Designing an antibody Fv against a bacterial PqqD family protein

An arginine projects from a helix of the target, a bacterial PqqD family protein, and meets loops from both chains of the starting antibody. Around it lie aromatic side chains and several more basic residues. The structures and binding outcomes described here all come from computational prediction, and none has been measured.

Target sequence: MSTVMGKRVKKVSQNYMDTVMHHNPEYKWSVNEDGIVVIDVINKGIHHKIAQKFFHKPETSHISLDKHGSKLWISIDGSKTVYDILNIMSDAFPDEKKYMLNRVIAFMQTLQNNKFIYADTNKKQQ

Starting Fv: VH: QVQLVQSGAEVKKPGASVKVSCKASGYTFTDYLVNWVRQAPRQGLEWMGMIDPDDGETRYAQKFKDRVTMTRDTSTSTVYMELSSLRSEDTAVYYCARDDKKKPKKEAIDYWGQGTLVTVSS VL: DIVMTQTPLSLSVTPGQPASISCRSSESLLLFFIYNFLYWYLHKPGQPPQLLIYLASKRASGVPDRFSGSGSGTDFTLKISRVEAEDVGVYYCMQTKKLPFTFGGGTKVEIK

In silico complex, binder last:
């Protein structure tokens, strides 16, 4: 089977698709017994305020992702590209394939803009 | 302005096929999915399937998978829905409707054709 | 398939009074804890369905502010703050979280 990258993904730069993403280590996280990622937001500082604002949960110490968010979060391991993660998500949720790519890209950009993840600072300027 | 203009009403006998056209204008044809939805008399709305006009890929509801074919012609900005082996219960108004696949935070079926009445009677 | 259950089946409303329609899904329509893929349509006789609300709570262009959507996950509500004669028709909820897309059974709104 070829890529699940469809023509929707062509509207995102190839440099983004090759980007390797990392979890922000300031956000500790765990996986509960149902396989759901829980992100800790009890640490003081700017990241705590950002997480509370993003999730609209003032003073909340834990944020549970859903099944899709958890799968995506776990797949971010510091070695997989955005492209690899899109394929993992499409394989995991095949009934959603037609919309999956744009939904994943939008969510990853949201995570990145709010500092939950960051892009690898490699030297691919050539 | 966005328009979806469908072909006219059809009367068919059981066992025949019908092909409904849906001509799009006022937007970039290949940037949006097209869905087909029908409504039988005194019934609710029923999703039949979709086509991506850019690559022609289709997804069909299981109920119609063996009888429906959706195609497109990018040169005329037109999608087609063909339903074969017609039965009396296929009597319905058939709608094409545009789906905004470019905006994941919307993903709305926002513009609908005027509908095409297909009547299946002996 | 995600089953969409609407209540009530019909409403008879005095003009100017509020109306409320409930939609329940068999699975959560929330994705990435941000997006509820739930939509409301009004279908008037002789016209195509008209989009009223997208993503559970956002009004479509040109839709009066007397229409509002709310809810998350599996329970959603469409409210009409003051029903007008032009609001008569059948209201449908629909989900687009996953294929096949599915509609609720409809709620007929009439003026009494």
């Amino acid at each position: 089977m070829s890529t699940v990258m469809g023509k929707r993904v062509k509207k995102v730069s190839q440099n983004y698709m090759d980007t390797v993403m990392h979890h922000n280590p300031e956000y500790k996280w765990s996986v509960n017994e149902d396989g759901i990622v829980v992100i800790d937001v009890i640490n003081k500082g700017i990241h705590h305020k950002i997480a509370q604002k993003f999730f609209h949960k003032p003073e909340t110490s834990h944020i549970s992702l859903d099944k899709h968010g958890s799968k995506l979060w776990i797949s971010i391991d510091g070695s997989k590209t955005v492209y690899d993660i899109l394929n993992i998500m499409s394989d995991a949720f095949p009934d959603e394939k037609k919309y999956m790519l744009n939904r994943v890209i939008a969510f990853m950009q949201t995570l990145q803009n709010n500092k939950f993840i960051y892009a690898d600072t490699n030297k691919k300027q050539q | 302005q966005v328009q979806l203009v469908q072909s006219g009403a059809e009367v068919k006998k059981p066992g025949a096929s019908v092909k409904v056209s849906c001509k799009a204008s006022g937007y970039t044809f290949t940037d949006y999915l097209v869905n087909w939805v029908r409504q039988a008399p005194r019934q609710g709305l029923e999703w039949m399937g979709m086509i991506d006009p850019d690559d022609g890929e289709t997804r069909y509801a299981q109920k119609f998978k063996d009888r429906v074919t959706m195609t497109r012609d990018t040169s005329t900005s037109t999608v087609y829905m063909e339903l074969s082996s017609l039965r009396s219960e296929d009597t319905a108004v058939y709608y094409c409707a545009r789906d905004d696949k470019k905006k994941p935070k919307k993903e709305a079926i926002d513009y609908w054709g005027q509908g095409t009445l297909v009547t299946v009677s002996s | 398939d995600i089953v969409m259950t609407q209540t009530p089946l019909s409403l008879s409303v005095t003009p100017g009074q509020p109306a409320s329609i409930s939609c329940r899904s068999s699975e959560s329509l929330l994705l990435f804890f941000i997006y509820n893929f739930l939509y409301w349509y009004l279908h008037k006789p002789g016209q195509p369905p008209q989009l009223l609300i997208y993503l559970a709570s956002k009004r479509a262009s040109g839709v009066p502010d007397r229409f509002s959507g709310s809810g998350s996950g599996t329970d959603f509500t469409l409210k009409i703050s003051r029903v007008e004669a032009e609001d008569v028709g059948v209201y449908y909820c629909m989900q687009t979280k996953k294929l096949p897309f599915t509609f609720g059974g409809g709620t007929k709104v009439e003026i009494k």

Binder residues carry the prefix H: for the heavy chain or L: for the light chain, and target residues, such as that arginine, R103, carry none. Numbering runs sequentially along each chain rather than by an antibody scheme. Each variant is built on the reference, the best design so far, which at first is the starting Fv.

Variant 1. The predicted effect of D to S at position H:99 and E to G at position H:107 on binding is strongly negative. In the reference, these CDR-H3 acids face a target helix: H:D99 hydrogen-bonds to Y99, while H:E107 rests against Y99 and forms a salt bridge with R103. The variant cannot be placed reliably on the target, so its contacts are unknown. Losing these polar anchors is a plausible cause, though their shares cannot be separated. The reference stands.

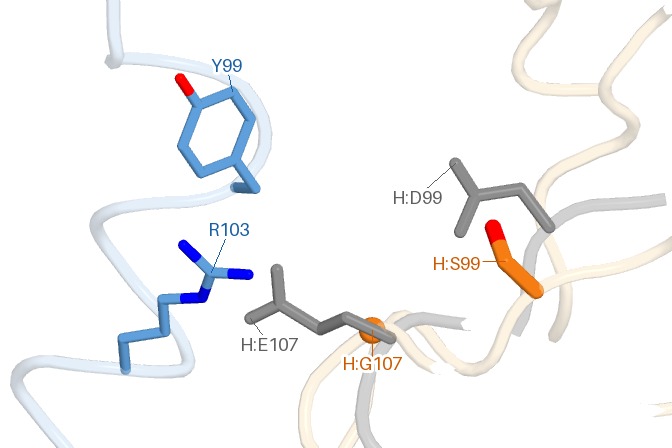
D to S at H:99 and E to G at H:107 near Y99 and R103, with old side chains in gray, new ones in orange and target residues in blue. The close-ups each come from a single predicted structure, whose polar contacts are dashed; some don't hold up in repeat predictions, and the text doesn't count them.

Variant 2. With K to T at position H:102 introduced, the modelled affinity for the target rises. The CDR-H3 lysine lies against K11, whereas threonine touches R8 as well. R8 also gains a salt bridge with H:D52, a hydrogen bond to the H:D31 backbone and contact with H:L33, although Y99 loses some heavy-chain contacts. Removing a positive charge probably lets this basic target segment settle closer. The variant becomes the reference.

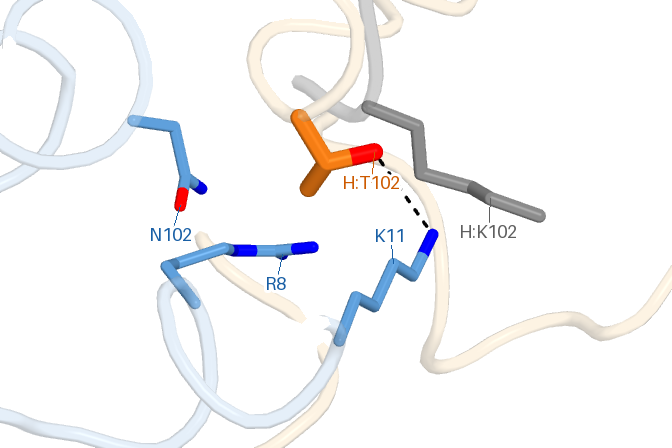
K to T at H:102, with target residues R8, K11 and N102.

Variant 3. In terms of predicted binding, K to Q at position H:103 leaves the binder on par with the reference. This CDR-H3 lysine only grazes K11, and glutamine makes no lasting contact. Neutralizing the position apparently achieves little by itself, and the substitution is not kept.

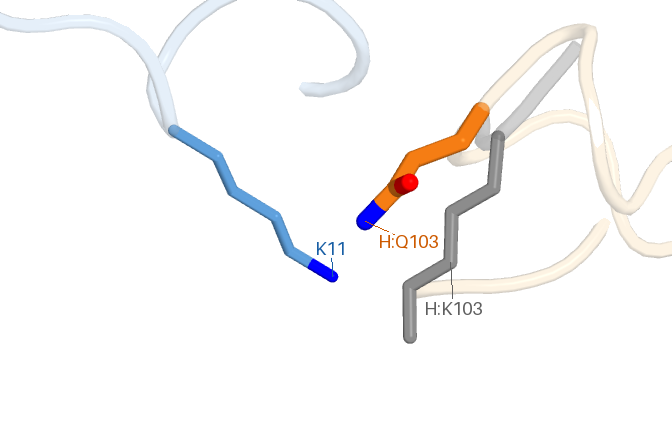
K to Q at H:103, beside target residue K11.

Variant 4. Versus the reference, a design with D to E at position H:52 and T to D at position H:102 is predicted to bind worse. H:D52, in CDR-H2, forms salt bridges with R8 and K98. Glutamate still touches K98 but bridges to neither, which suggests that reach matters as well as charge. Aspartate at H:102 gives up threonine's packing and merely brushes K11 and N102, while R8 parts from H:D31 and H:L33. Either substitution could be responsible, and both are dropped.

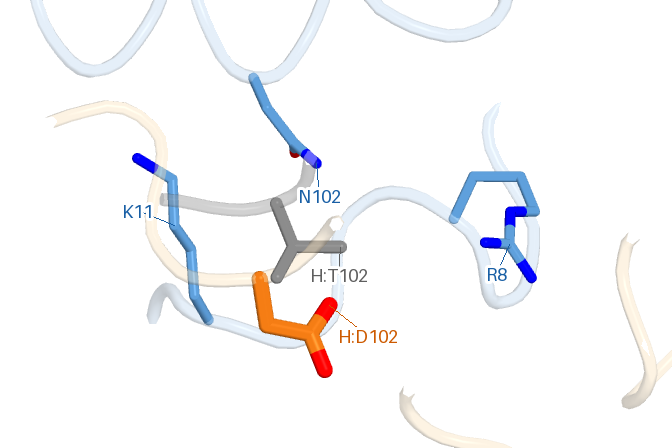
T to D at H:102, with target residues R8, K11 and N102.

Variant 5. Together, F to E at position L:32 and K to G at position L:97 have a strongly negative computed effect on binding. The ring of L:F32, in CDR-L1, nestles among H68, G69, R103, V104 and F107. Glutamate keeps the backbone hydrogen bond to D66 and pairs with R103, but loses that packing. In CDR-L3, the backbone hydrogen bond from L:97 to R103 disappears, and the Fv docks differently. A new salt bridge seems poor compensation for a buried ring, although the glycine may share the cost. Neither is kept.

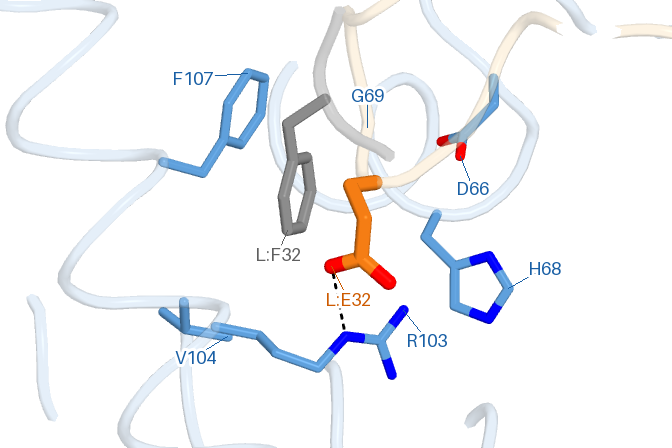
F to E at L:32, among target residues D66, H68, G69, R103, V104 and F107.

Variant 6. With D to V at position H:52 and D to Y at position H:54 introduced, the expected affinity falls. These CDR-H2 aspartates pair with basic residues, H:D52 with R8 and K98 and H:D54 with K7. Valine finds no stable partner, tyrosine lies against G6, and the Fv shifts on the target. The likely reason is that neutral side chains cannot replace the charge pairing. The reference is unchanged.

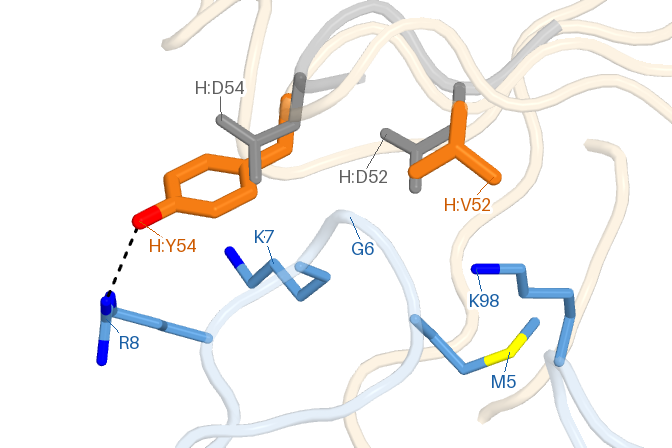
D to V at H:52 and D to Y at H:54, near target residues G6, K7, R8 and K98.

Variant 7. In terms of modelled binding, D to W at position H:52 with F to D at position L:37 makes the binder far inferior to the reference. Tryptophan lies against R8 and K98 but cannot form aspartate's salt bridges. In CDR-L1 the trade runs the other way, as a ring resting on R103 gives way to a salt bridge with it. Basic residues evidently need not all want the same partner: R8 and K98 may prefer an acid here, and this side of R103 a ring. The pairing leaves the blame undivided, and both substitutions are discarded.

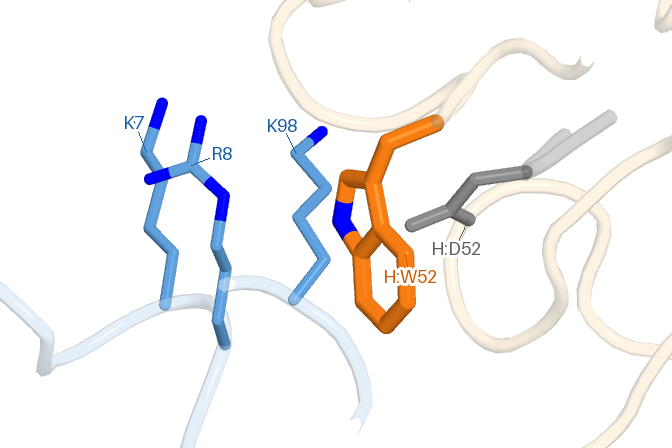
D to W at H:52, with target residues K7, R8 and K98.

Variant 8. Versus the reference, the combination of D to Q at position H:31 and F to R at position L:32 is computed to bind far worse. H:D31, in CDR-H1, holds R8 through its backbone, while L:F32 fills the niche beside R103 and F107. No dependable binding geometry emerges for the variant. Glutamine could in principle keep a backbone bond, so suspicion falls on placing an arginine beside R103, though this is not tested alone. Neither goes forward.

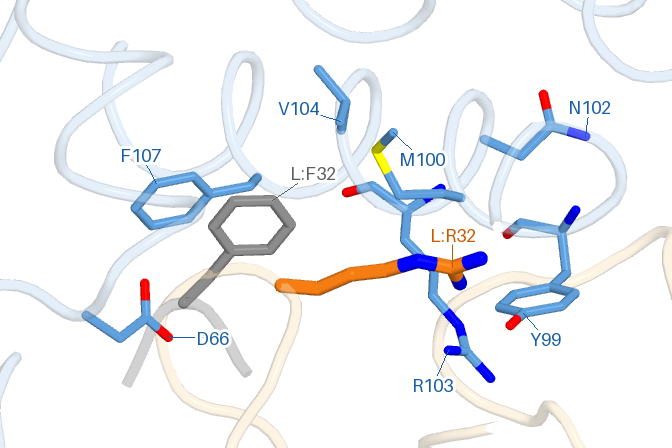
F to R at L:32, overlaid on the reference pose, with target residues including D66, R103, V104 and F107.

Variant 9. The modelled effect of L to G at position L:31 and I to L at position L:34 on binding is strongly negative. In the reference CDR-L1, L:L31 covers H68 and R103, and L:I34 meets F54, F107 and T110. The variant's placement is too uncertain to read contacts from. Glycine removes a nonpolar side chain and may loosen the loop, while leucine's different branching may also fit poorly. The reference stays.

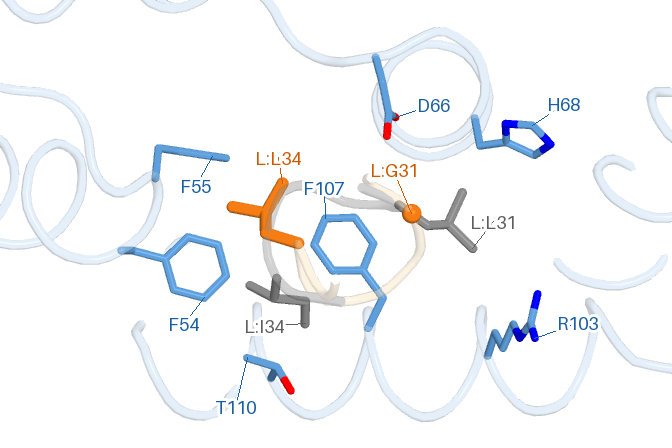
L to G at L:31 and I to L at L:34, overlaid on the reference pose, near target residues F54, H68, R103, F107 and T110.

Variant 10. With Y to N at position H:32 and D to I at position H:55 in place, the predicted affinity drops. H:Y32, in CDR-H1, only skims R8, and asparagine has no steady contact. H:D55, in CDR-H2, forms a salt bridge with K98, which isoleucine hardly reaches. That lost pairing is the simplest explanation, though the H:D31 backbone also releases R8. Both substitutions are set aside.

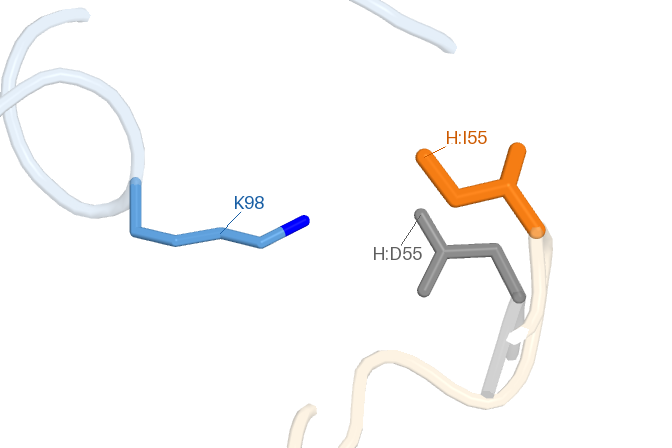
D to I at H:55, beside target residue K98.

Variant 11. In terms of expected binding, D to Y at position H:54 with T to D at position H:102 makes the binder inferior to the reference. Tyrosine leans on T3 and K7 but forfeits the salt bridge to K7. Aspartate at H:102 loses threonine's contact with K11, yet gains a salt bridge with R8 and a hydrogen bond to N102. With gains and losses mixed, the contacts do not clearly explain the result. Neither substitution is retained.

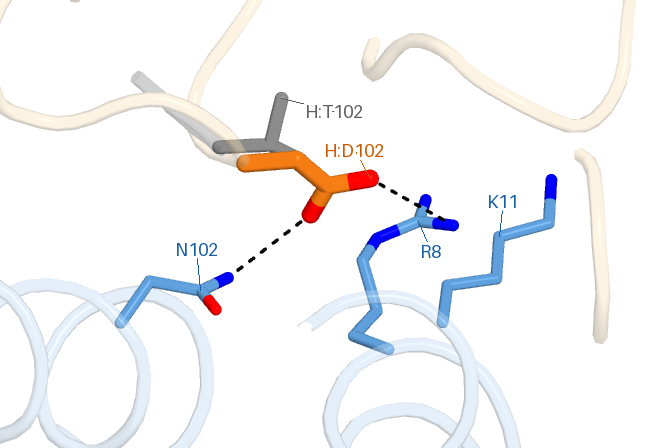
T to D at H:102, shown against target residues R8, K11 and N102.

Variant 12. Versus the reference, a design with K to I at position H:101 and F to Y at position L:37 is predicted to bind better. H:K101, in CDR-H3, touches Y99 but holds its positive charge close to R103. Isoleucine keeps the Y99 contact and adds one with R8, and Y99 regains H:L33, H:M50 and its hydrogen bond with H:D99. Tyrosine at L:37 rests on R103, as phenylalanine does. Relief of charge repulsion is a reasonable inference, but the tyrosine may contribute too. Both enter the reference.

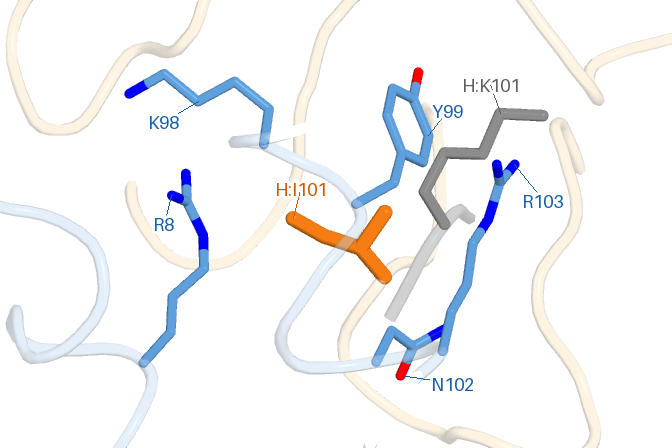
K to I at H:101, with target residues R8, K98, Y99, N102 and R103.

Variant 13. The computed effect of K to D at both positions H:103 and H:105 on binding is positive. In the current reference, H:K103 hydrogen-bonds to N102 through its backbone. Aspartate preserves this and adds packing and a salt bridge with K11, while H:R59 gains contact with D95. Neither residue at H:105 steadily touches the target, so any benefit there may come from making CDR-H3 less positive. The indifferent result with glutamine at H:103 hints that the acid matters, although that test uses an earlier reference. Both aspartates are carried forward.

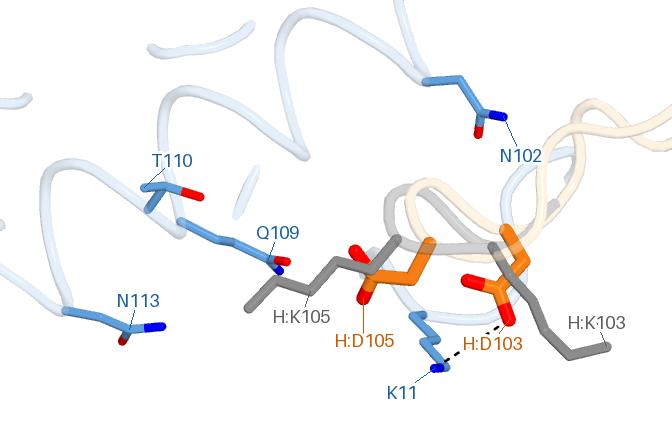
K to D at H:103 and H:105, with target residues K11, N102, Q109, T110 and N113.

Variant 14. With T to S at position H:102 and I to T at position L:34 introduced, the modelled affinity holds about steady. H:T102 now lies against K10 and shares a backbone-to-backbone hydrogen bond with it, and serine does the same. Threonine at L:34 keeps A106 but loses isoleucine's contacts with F107 and T110, while L:F33 picks up I63. Both positions appear to tolerate modest trimming. The reference is unchanged.

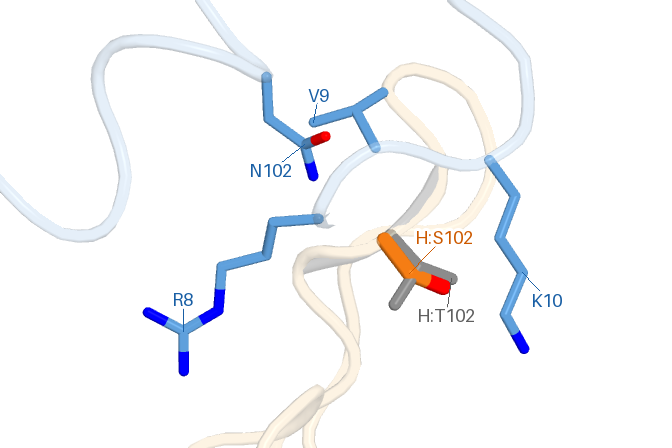
T to S at H:102, with target residues R8, V9, K10 and N102.

Variant 15. In terms of predicted binding, D to E at position H:54 with T to G at position H:102 makes the binder far inferior to the reference. H:D54 by now only grazes R8, and glutamate reaches K7 to form a salt bridge. Glycine, however, loses the packing and backbone bond with K10, leaving faint contact with K11 and N102. The H:D103 bond to N102 and the H:R59 salt bridge to D95 also go. Glycine's flexibility may unsettle CDR-H3, though its effect is not isolated. Both are dropped.

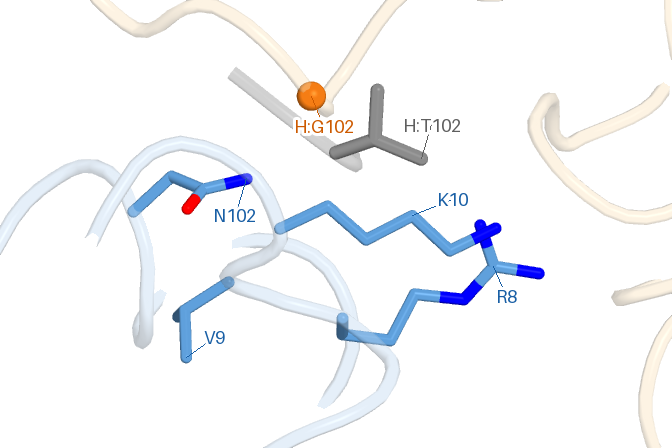
T to G at H:102, with target residues R8, V9, K10 and N102.

Variant 16. Versus the reference, the design with D to Y at position H:52 is expected to bind worse. Tyrosine still touches K98, but the salt bridges to R8 and K98 vanish, and H:R59 lets go of D95. This lone substitution supports what the paired ones at H:52 suggest, that a short acid suits the spot between these basic residues. The aspartate stays.

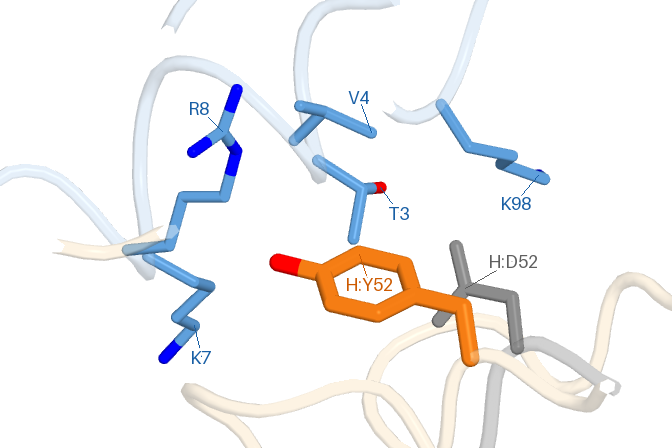
D to Y at H:52, with target residues T3, V4, K7, R8 and K98.

The best design overall is variant 13, which is predicted to bind far better than the start and has a confidently modelled interface. It carries K to I at H:101, K to T at H:102, K to D at H:103 and H:105, and F to Y at L:37.

Final Fv: VH: QVQLVQSGAEVKKPGASVKVSCKASGYTFTDYLVNWVRQAPRQGLEWMGMIDPDDGETRYAQKFKDRVTMTRDTSTSTVYMELSSLRSEDTAVYYCARDDITDPDKEAIDYWGQGTLVTVSS VL: DIVMTQTPLSLSVTPGQPASISCRSSESLLLFFIYNYLYWYLHKPGQPPQLLIYLASKRASGVPDRFSGSGSGTDFTLKISRVEAEDVGVYYCMQTKKLPFTFGGGTKVEIK

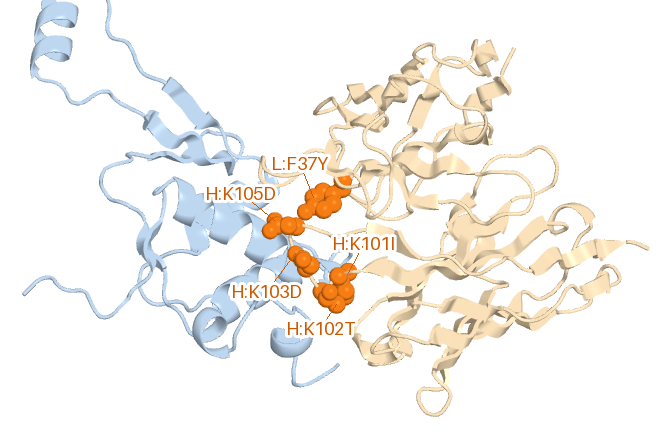
The whole final complex, with the target in pale blue, the binder in pale orange and the side chains that differ from the start as orange spheres.

Against this target, the predictions favor an acidic heavy-chain surface facing R8, K11 and K98. That means aspartate at H:52, supported by the acids at H:55 and H:57, and a CDR-H3 cleared of its lysines. In that loop they favor a nonpolar residue at H:101, threonine or serine at H:102 and aspartate at H:103, with H:D99 and H:E107 left to engage Y99 and R103.

On the light chain they favor nonpolar packing: leucine at L:31, phenylalanine at L:32 among H68, R103 and F107, and an aromatic ring at L:37 against R103. They disfavor glycine at contact positions, charged replacements for those rings, and hydrophobic replacements for the CDR-H2 aspartates. Most of these preferences rest on paired substitutions, so the firmest are aspartate at H:52 and threonine over lysine at H:102. A new salt bridge is no assurance of better predicted binding when packing or backbone bonds are lost along with it.